Changes at a nanobody interface with a RidA family protein

The target is a RidA family protein from Pseudomonadota, and the sequence used may be one domain of it. RidA proteins are best known for clearing reactive enamine and imine intermediates of amino acid metabolism.

Target sequence: MIGKKQVYGEIPGVPLSGAVRAGDFVFVSGQVPFDEDGKIVTGDITTQTVVVMERIKTLLQHAGCQMEDIVKCNCWLQDTSEFNDFNIVYTSYFSANFPARATVRADLMVDAKVEVDAIAWKPLVSS

The binder is a nanobody, a single antibody domain that meets its target mainly through three loops, CDR1 to CDR3.

Starting binder sequence: QVQLQESGGGLVQPGGSLRLSCAASGRTDSILGASWFRQAPGKEREFVAVAVISRNKIFYADSVQGRFTVSRDDAKNTVYLQMNSLKPEDTAVYYCAIDSLTDSGQQVLYWGQGTQVTVSS

Structure prediction before any mutation:
């Protein structure tokens, strides 16, 4: 009945999972705009936000969730002057039912303009 | 406040084309972005395309990439969605949305009332 947590998007030697399901909730690690080679994508805030949101979408899909299952995002931006452009792209990933959100300015641990994490809620169908 | 009027929907055969228009009126000097969404019967509203005006960039949903094109006519405060190679799966009510700033600097999303697109033989 009570299952163990399930993990997705593990990278050997990295002390985090891309996403973790615990019951009805899925927790997505903060995503930065990495390309397939593990480098930060060159581009402005809009390009980097697309990469971050697509990475979240992919991790959620691995956990059986969709973007509309997200109930909370935390957003970290390096430069507050870029918030409006971030926000335009961010909103394109949701219909009218936006998740709860916190957005703050922060220096990130990598050379990126944006980082976003997510919590999704999708009850499991027991069989 | 910004008011939106969509037009250009209709019935078209598979493989056909339509051009949707979204005319903005009211306080149009504070528009930051424009987007298109669609809602098929029984489904959630889904993203189609977004234009970020300050960056002169447009992003498309994967399902429409290469078939749909967004353009703007700034003199008319109008955003267009050119839809080519239409498929039955594109059948939906299409909504435009405008990202704008209020006088207090808050970013607000305004929605149009929608225009029906039906792709059927």
């Amino acid at each position: 009945m009570i299952g163990k947590k399930q993990v997705y998007g593990e990278i050997p030697g990295v002390p985090l999972s891309g996403a973790v399901r615990a019951g009805d909730f899925v927790f997505v690690s903060g995503q930065v705009p990495f390309d397939e080679d593990g480098k930060i994508v060159t581009g402005d805030i809009t390009t980097q936000t697309v990469v971050v949101m697509e990475r979240i979408k992919t991790l959620l899909q691995h956990a059986g969730c969709q973007m509309e299952d997200i109930v909370k995002c935390n957003c970290w931006l390096q430069d507050t002057s870029e918030f409006n452009d971030f926000n335009i792209v961010y909103t394109s990933y949701f219909s009218a039912n936006f998740p709860a959100r916190a957005t703050v300015r922060a220096d990130l641990m990598v050379d990126a303009k944006v980082e976003v994490d997510a919590i999704a809620w999708k009850p499991l169908v027991s069989s | 406040q910004v008011q939106l009027q969509e037009s250009g929907g209709g019935l078209v055969q598979p493989g056909g084309s339509l051009r949707l228009s979204c005319a903005a009126s009211g306080r149009t000097d504070s528009i930051l972005g424009a987007s298109w969404f669609r809602q098929a019967p029984g489904k959630e509203r889904e993203f189609v395309a977004v234009a970020v005006i300050s960056r002169n960039k447009i992003f498309y949903a994967d399902s429409v990439q290469g078939r749909f094109t967004v353009s703007r006519d700034d003199a008319k405060n109008t955003v267009y969605l050119q839809m080519n190679s239409l498929k039955p799966e594109d059948t939906a009510v299409y909504y435009c949305a405008i990202d704008s700033l209020t006088d207090s600097g808050q970013q607000v999303l305004y929605w149009g009332q929608g225009t029906q697109v039906t792709v059927s033989s």

Structures and binding outcomes here are all computed, not measured, and experiments could disagree with them.

In the starting model, the nanobody sits on two target helices and the loops beside them. Three zones matter. CDR2 faces an acidic edge: binder Arg55 forms salt bridges with target Glu82 and Asp85, Lys57 pairs with Asp44, and Ser54 hydrogen-bonds to Asp85. Next to this, binder Val52 and Phe59 pack on a patch that includes target Thr46, Val50, Ile88 and Val89. CDR3 lies along the helix carrying target Asn84, Asn87 and Ile88, where binder Gln107 hydrogen-bonds to the backbone of Asn84 and Asp99 packs on Ile88. Framework residues Arg45 and Phe47 rest on target Ser95 and Ser92.

1. The first variant carries p.Leu109Arg, late in CDR3. Leu109 makes only slight contact with target Phe98. Note on p.Leu109Arg: predicted binding goes up, and the variant becomes the current lead. Arg109 hydrogen-bonds to the backbone of target Thr91 and Phe94 and to the Thr91 side chain. Gln107 loses its contacts with Asn84, while Leu32 gains packing on Ile88. The likely reason is that a long, polar side chain can form hydrogen bonds that leucine cannot.

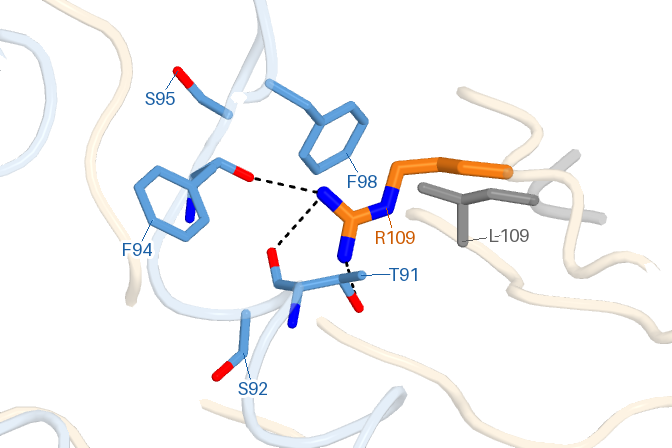
Close-up of p.Leu109Arg, with the old side chain in gray, the new one in orange and target residues Thr91, Ser92, Phe94, Ser95 and Phe98 in blue. These views use one predicted model apiece and draw its polar contacts as dashes; the text follows the consensus of the predictions, so the two can differ.

2. Two substitutions come together here: p.Asn56Gly in CDR2 and p.Gln107Phe in CDR3. Asn56 has no steady target contact; Gln107 now hydrogen-bonds to target Asn87 and Thr91 and packs on Asn87. Logged p.Asn56Gly with p.Gln107Phe. Predicted affinity for the target: maintained, so the lead stays as it was. Phe107 packs on Asn87 and Ile88, but Asp99 loses Ile88 and Arg109 loses the backbone of Phe94. The new packing may simply offset the lost hydrogen bonds.

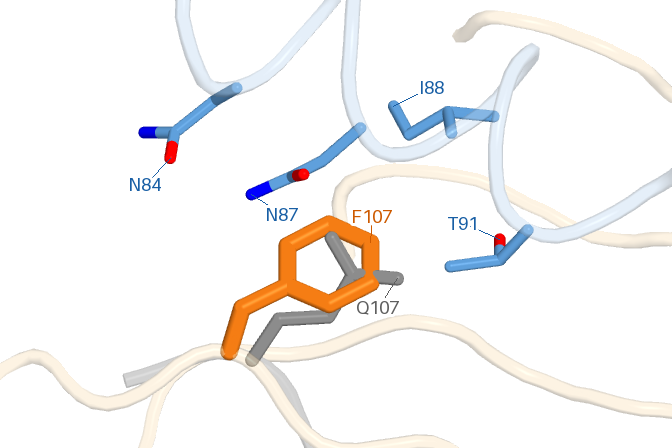
Close-up of p.Gln107Phe with target residues Asn84, Asn87, Ile88 and Thr91.

3. This variant pairs p.Ala51Thr and p.Phe59Leu, both in CDR2. Ala51 just grazes target Ile88, whereas Phe59 packs on Thr46, Thr47 and Val50. Against the current lead, the pair is predicted to leave a poorer binder, and it is not kept. Thr51 touches no more than alanine did. Leu59 packs on Val50 and Val89 but leaves both threonines, and Val50 of the binder loses Ser92. A smaller, non-aromatic side chain probably covers less of this patch, though the pair does not isolate position 59.

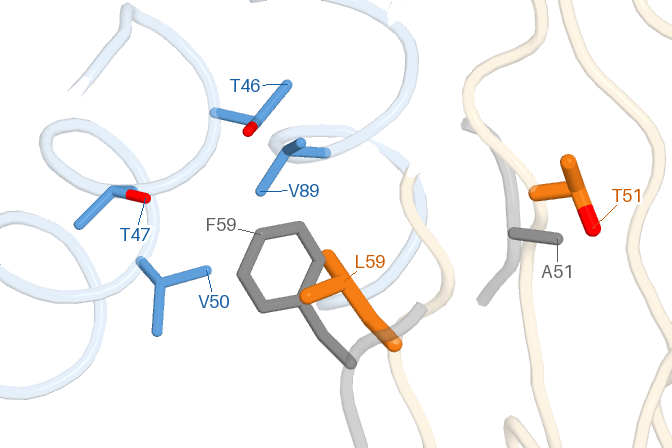
Close-up of p.Phe59Leu and p.Ala51Thr with target residues Thr46, Thr47, Val50 and Val89.

4. p.Gln107Phe returns, this time with p.Asp99Leu, also in CDR3. Asp99 packs on target Ile88; Gln107 has its hydrogen bonds to Asn87 and Thr91. Assessed together, the two give a binder predicted to outperform the current lead, and both are carried forward. Leu99 packs on Asn87, Ile88 and Thr91, and Phe107 on Phe83, Asn84 and Asn87. Arg109 trades its Thr91 side-chain contacts for the backbone of Ala96 and packing on Phe98. Leucine plausibly suits Ile88 better than a charged aspartate does, but the gain belongs to the pair.

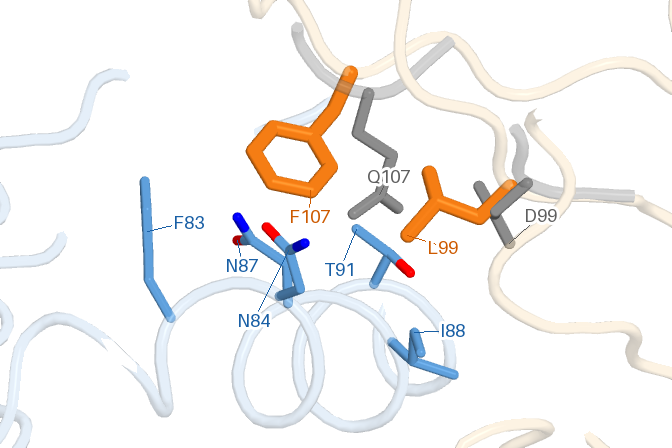
Close-up of p.Gln107Phe and p.Asp99Leu with target residues Phe83, Asn84, Asn87, Ile88 and Thr91.

5. Neighbors in CDR2 change together: p.Ser54Arg and p.Arg55Asn. Ser54 hydrogen-bonds to target Asp85, and Arg55 forms salt bridges with Asp44, Glu82 and Asp85. In this double variant, the binder's predicted hold on the target is unchanged, and the lead stands. Arg54 now makes the salt bridge with Asp85, while Asn55 hydrogen-bonds to Asp44 and Thr46. One positive charge has in effect moved along by one residue, which may be why little is lost.

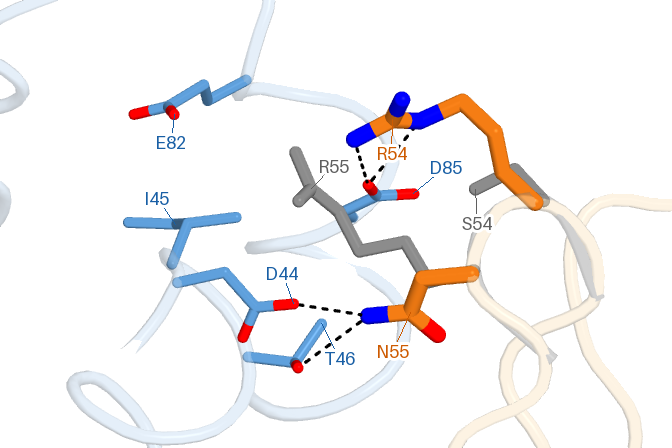
Close-up of p.Arg55Asn and p.Ser54Arg with target residues Asp44, Ile45, Thr46, Glu82 and Asp85.

6. The next pair is p.Gly33Ala in CDR1 and p.Arg55Tyr in CDR2. Gly33 lies close to target Ile88 with minimal contact; Arg55 holds the acidic edge through its three salt bridges. Note on p.Gly33Ala with p.Arg55Tyr: predicted binding goes down, and by a large margin, so neither is kept. The model finds no reliable placement for this variant, leaving no new contacts to interpret. Tyrosine lacks the positive charge that faces the acids, but the added methyl at position 33 could equally be responsible.

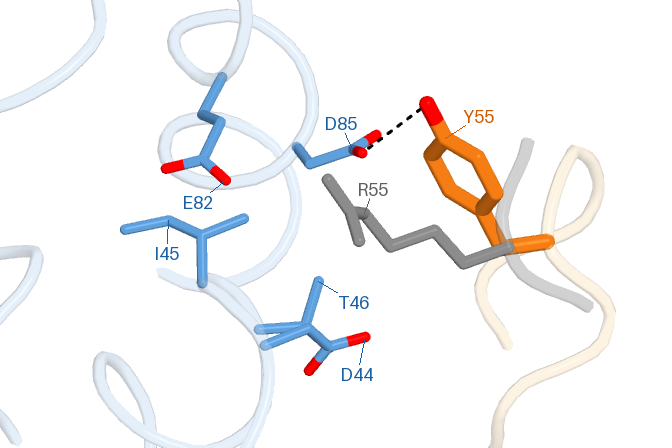
Close-up of p.Arg55Tyr with target residues Asp44, Ile45, Thr46, Glu82 and Asp85.

7. Here p.Arg55Lys in CDR2 is combined with p.Leu101Lys in CDR3. Arg55 has the salt bridges just described, and Leu101 only brushes target Asn84. Logged p.Arg55Lys with p.Leu101Lys. Predicted affinity for the target: improved, and both substitutions join the lead. Lys55 keeps a salt bridge with Asp85 and packing on Asp44, fewer contacts than arginine had. Lys101 hydrogen-bonds to Asn84. That new polar contact is the more plausible source of the gain, although the two changes are not separated.

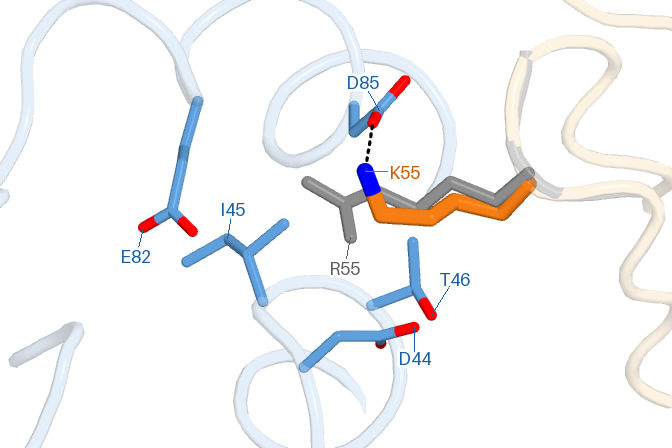
Close-up of p.Arg55Lys with target residues Asp44, Ile45, Thr46, Glu82 and Asp85.

8. A single substitution, p.Arg109Phe, tests the CDR3 arginine. Arg109 hydrogen-bonds to the backbone of target Thr91, Phe94 and Ala96 and packs on Phe98. Against the current lead, p.Arg109Phe is predicted to leave a far poorer binder, and it is dropped. No trustworthy arrangement emerges from the model, so there are no contacts to compare. Phenylalanine's side chain cannot form hydrogen bonds of this kind, which is the likely cost.

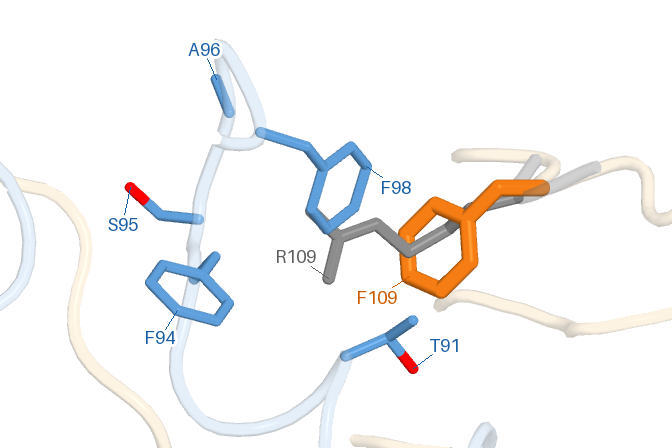
Close-up of p.Arg109Phe with target residues Thr91, Phe94, Ser95, Ala96 and Phe98.

9. Two CDR2 substitutions follow: p.Lys55Arg and p.Ile58Thr. Lys55 packs on target Asp44 and forms a salt bridge with Asp85; Ile58 has no steady contact. Assessed together, they give a binder predicted to perform like the current lead, which is retained. Arg55 recovers salt bridges with Asp44, Glu82 and Asp85, and Thr58 still touches nothing steadily. Either positive side chain seems to serve at position 55, and the extra salt bridges bring no visible net benefit.

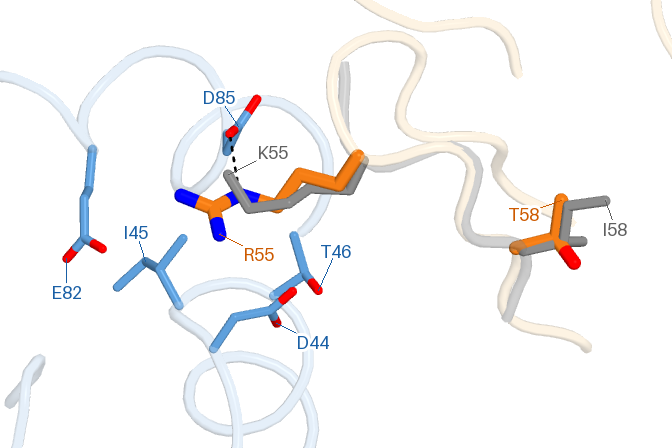
Close-up of p.Lys55Arg and p.Ile58Thr with target residues Asp44, Ile45, Thr46, Glu82 and Asp85.

10. This variant joins p.Val52Leu in CDR2 to p.Lys101Arg in CDR3. Val52 packs on target Thr46, Asp85 and Ile88, and Lys101 hydrogen-bonds to Asn84. In this variant, the binder's predicted hold on the target is weaker, and the lead does not change. Leu52 keeps all of valine's contacts and adds Val89, while Arg101 keeps the hydrogen bond to Asn84. The contacts therefore do not explain the loss.

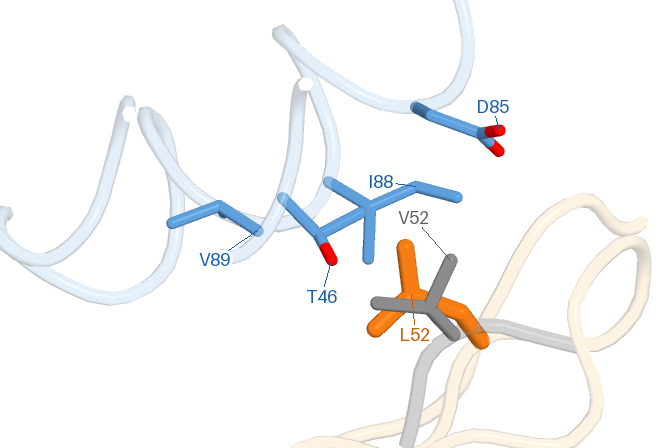
Close-up of p.Val52Leu with target residues Thr46, Asp85, Ile88 and Val89.

11. Position 52 changes alone in p.Val52Tyr. The valine sits between target Thr46, Asp85 and Ile88. Note on p.Val52Tyr: predicted binding goes down sharply, and valine stays. Tyr52 packs on Thr46 and Ile88 but not Asp85, and nearby Lys55 loses its packing on Asp44. A large aromatic ring is probably too bulky here and disturbs its neighbor.

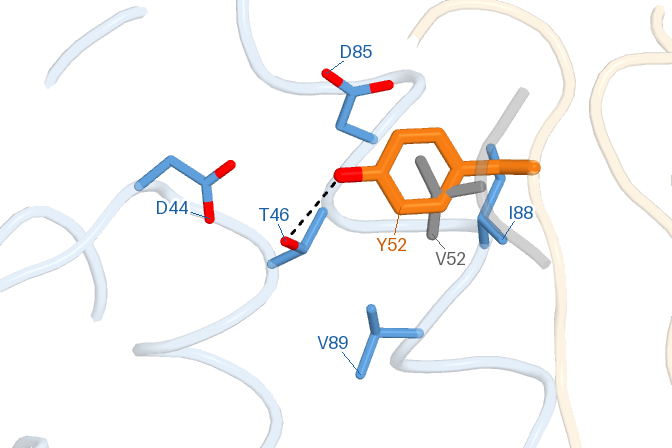
Close-up of p.Val52Tyr with target residues Asp44, Thr46, Asp85, Ile88 and Val89.

12. p.Gly33Ile puts a branched side chain in CDR1, where the glycine makes only marginal contact with target Ile88. Logged p.Gly33Ile. Predicted affinity for the target: much worsened, so glycine remains. The model offers no dependable fit from which to read contacts. Added bulk at a tight spot is the simplest explanation.

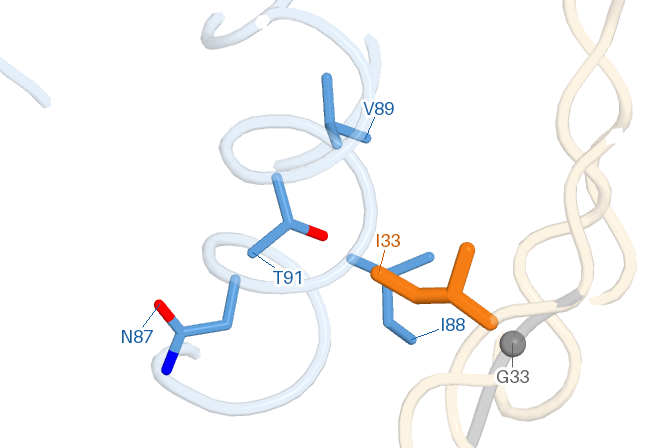
Close-up of p.Gly33Ile, with the variant laid onto the earlier design's pose and target residues Asn87, Ile88, Val89 and Thr91.

13. The next pair is p.Phe59Tyr in CDR2 and p.Arg109Asn in CDR3. Phe59 packs on target Thr46, Thr47 and Val50; Arg109 has its backbone hydrogen bonds and Phe98. Against the current lead, the pair is predicted to leave a far poorer binder, and neither is adopted. Again the modelled complex is too uncertain to give contacts. Asparagine is polar but much shorter than arginine and may not reach the same partners; the share due to Tyr59 is unknown.

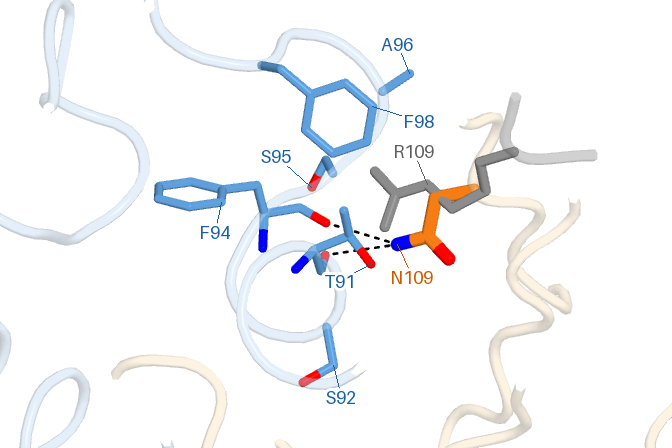
Close-up of p.Arg109Asn with target residues Thr91, Ser92, Phe94, Ser95, Ala96 and Phe98.

14. Two leucines become phenylalanines: p.Leu32Phe in CDR1 and p.Leu99Phe in CDR3. Leu32 packs on target Asn84 and Ile88, and Leu99 on Asn87, Ile88 and Thr91. Assessed together, they give a binder predicted to underperform the current lead, and both leucines stay. Phe32 barely meets its old partners, and Phe99 keeps only Ile88. Lys101 also loses Asn84, although Arg109 gains the backbone of Ser95. The larger, flat rings seem to fit this surface less well than leucine.

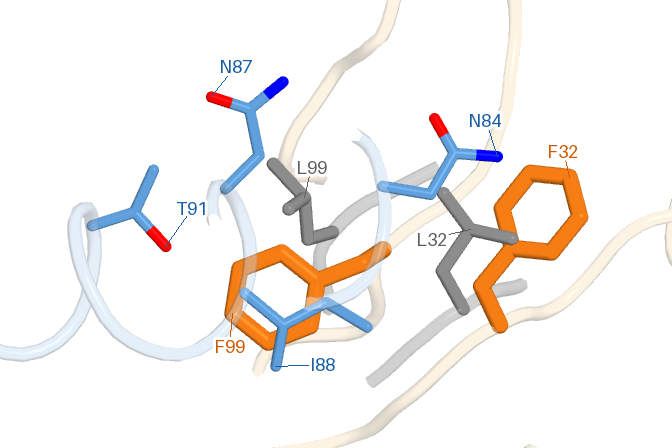
Close-up of p.Leu99Phe and p.Leu32Phe with target residues Asn84, Asn87, Ile88 and Thr91.

15. Here p.Gly33Asp in CDR1 accompanies p.Phe107Thr in CDR3. Gly33 is near target Ile88, and Phe107 packs on Phe83, Asn84 and Asn87. In this variant, the binder's predicted hold on the target is far weaker, and the lead is unchanged. The nanobody settles in a different pose, with Asp33 hydrogen-bonded to Thr47 but close to the like charge of Asp44, and Thr107 only skimming Gly43 and Asp44. Repulsion between the acids and the loss of the aromatic ring may both contribute.

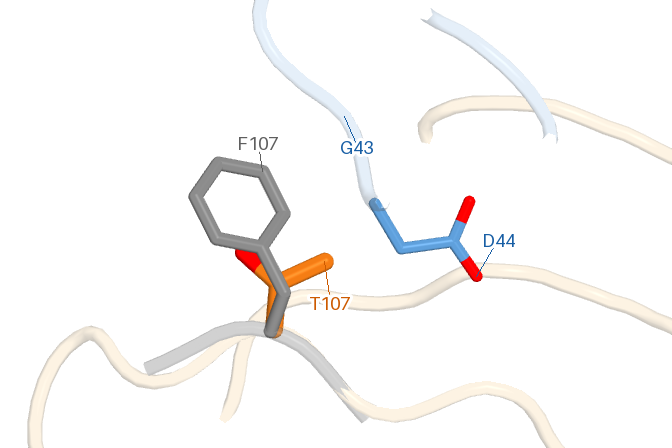
Close-up of p.Phe107Thr, with the old binder laid onto the new pose and target residues Gly43 and Asp44.

16. p.Gly33Ser places a small polar side chain at the same CDR1 position, beside target Ile88. Note on p.Gly33Ser: predicted binding goes down by a large margin, and the substitution is not kept. No confident placement results, so the contacts cannot show why. Serine is small, which suggests that this position tolerates little beyond glycine itself.

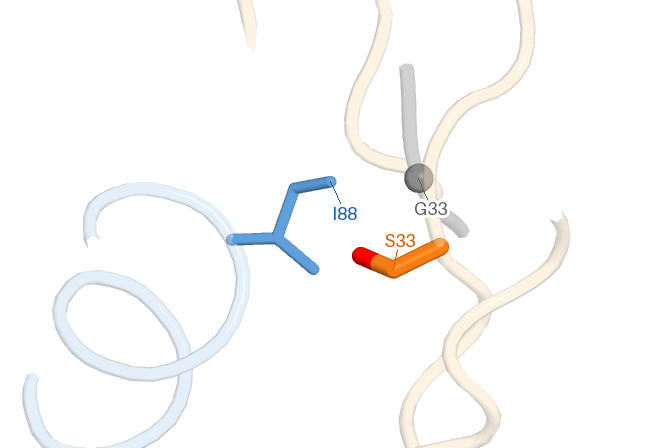
Close-up of p.Gly33Ser with target residue Ile88.

The best design overall is the variant from paragraph 7. It carries p.Arg55Lys, p.Asp99Leu, p.Leu101Lys, p.Gln107Phe and p.Leu109Arg, and is predicted to bind far better than the starting design.

Final binder sequence: QVQLQESGGGLVQPGGSLRLSCAASGRTDSILGASWFRQAPGKEREFVAVAVISKNKIFYADSVQGRFTVSRDDAKNTVYLQMNSLKPEDTAVYYCAILSKTDSGQFVRYWGQGTQVTVSS

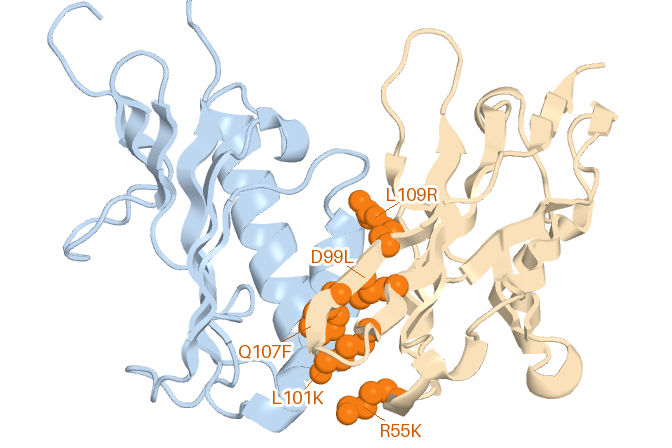
The whole final complex, with the target in pale blue, the binder in pale orange and the side chains that differ from the start as orange spheres.

What the predictions favor is a binder that matches each zone of this surface. At position 109, they favor arginine, whose side chain hydrogen-bonds to the backbone of target Thr91, Phe94 and Ala96; leucine and phenylalanine do worse there, and asparagine does too in a paired change. Facing Asp44, Glu82 and Asp85, a positive charge at position 55 suits the acids, as lysine or arginine, and can apparently move to position 54. Along the helix with Asn84, Asn87 and Ile88, the favored set is Leu99, Phe107 and Lys101, though each arrived in a pair, so their separate shares are unknown. Position 52 favors valine: tyrosine is clearly poor, and leucine is doubtful because it was changed alongside position 101. Phe59 and Leu32 are best left alone, on evidence from paired changes only. Above all, the predictions favor keeping Gly33: isoleucine and serine each fail alone, and alanine and aspartate fail in pairs. The things to avoid are side chains at position 33, a bulky ring at position 52, and the loss of arginine at position 109.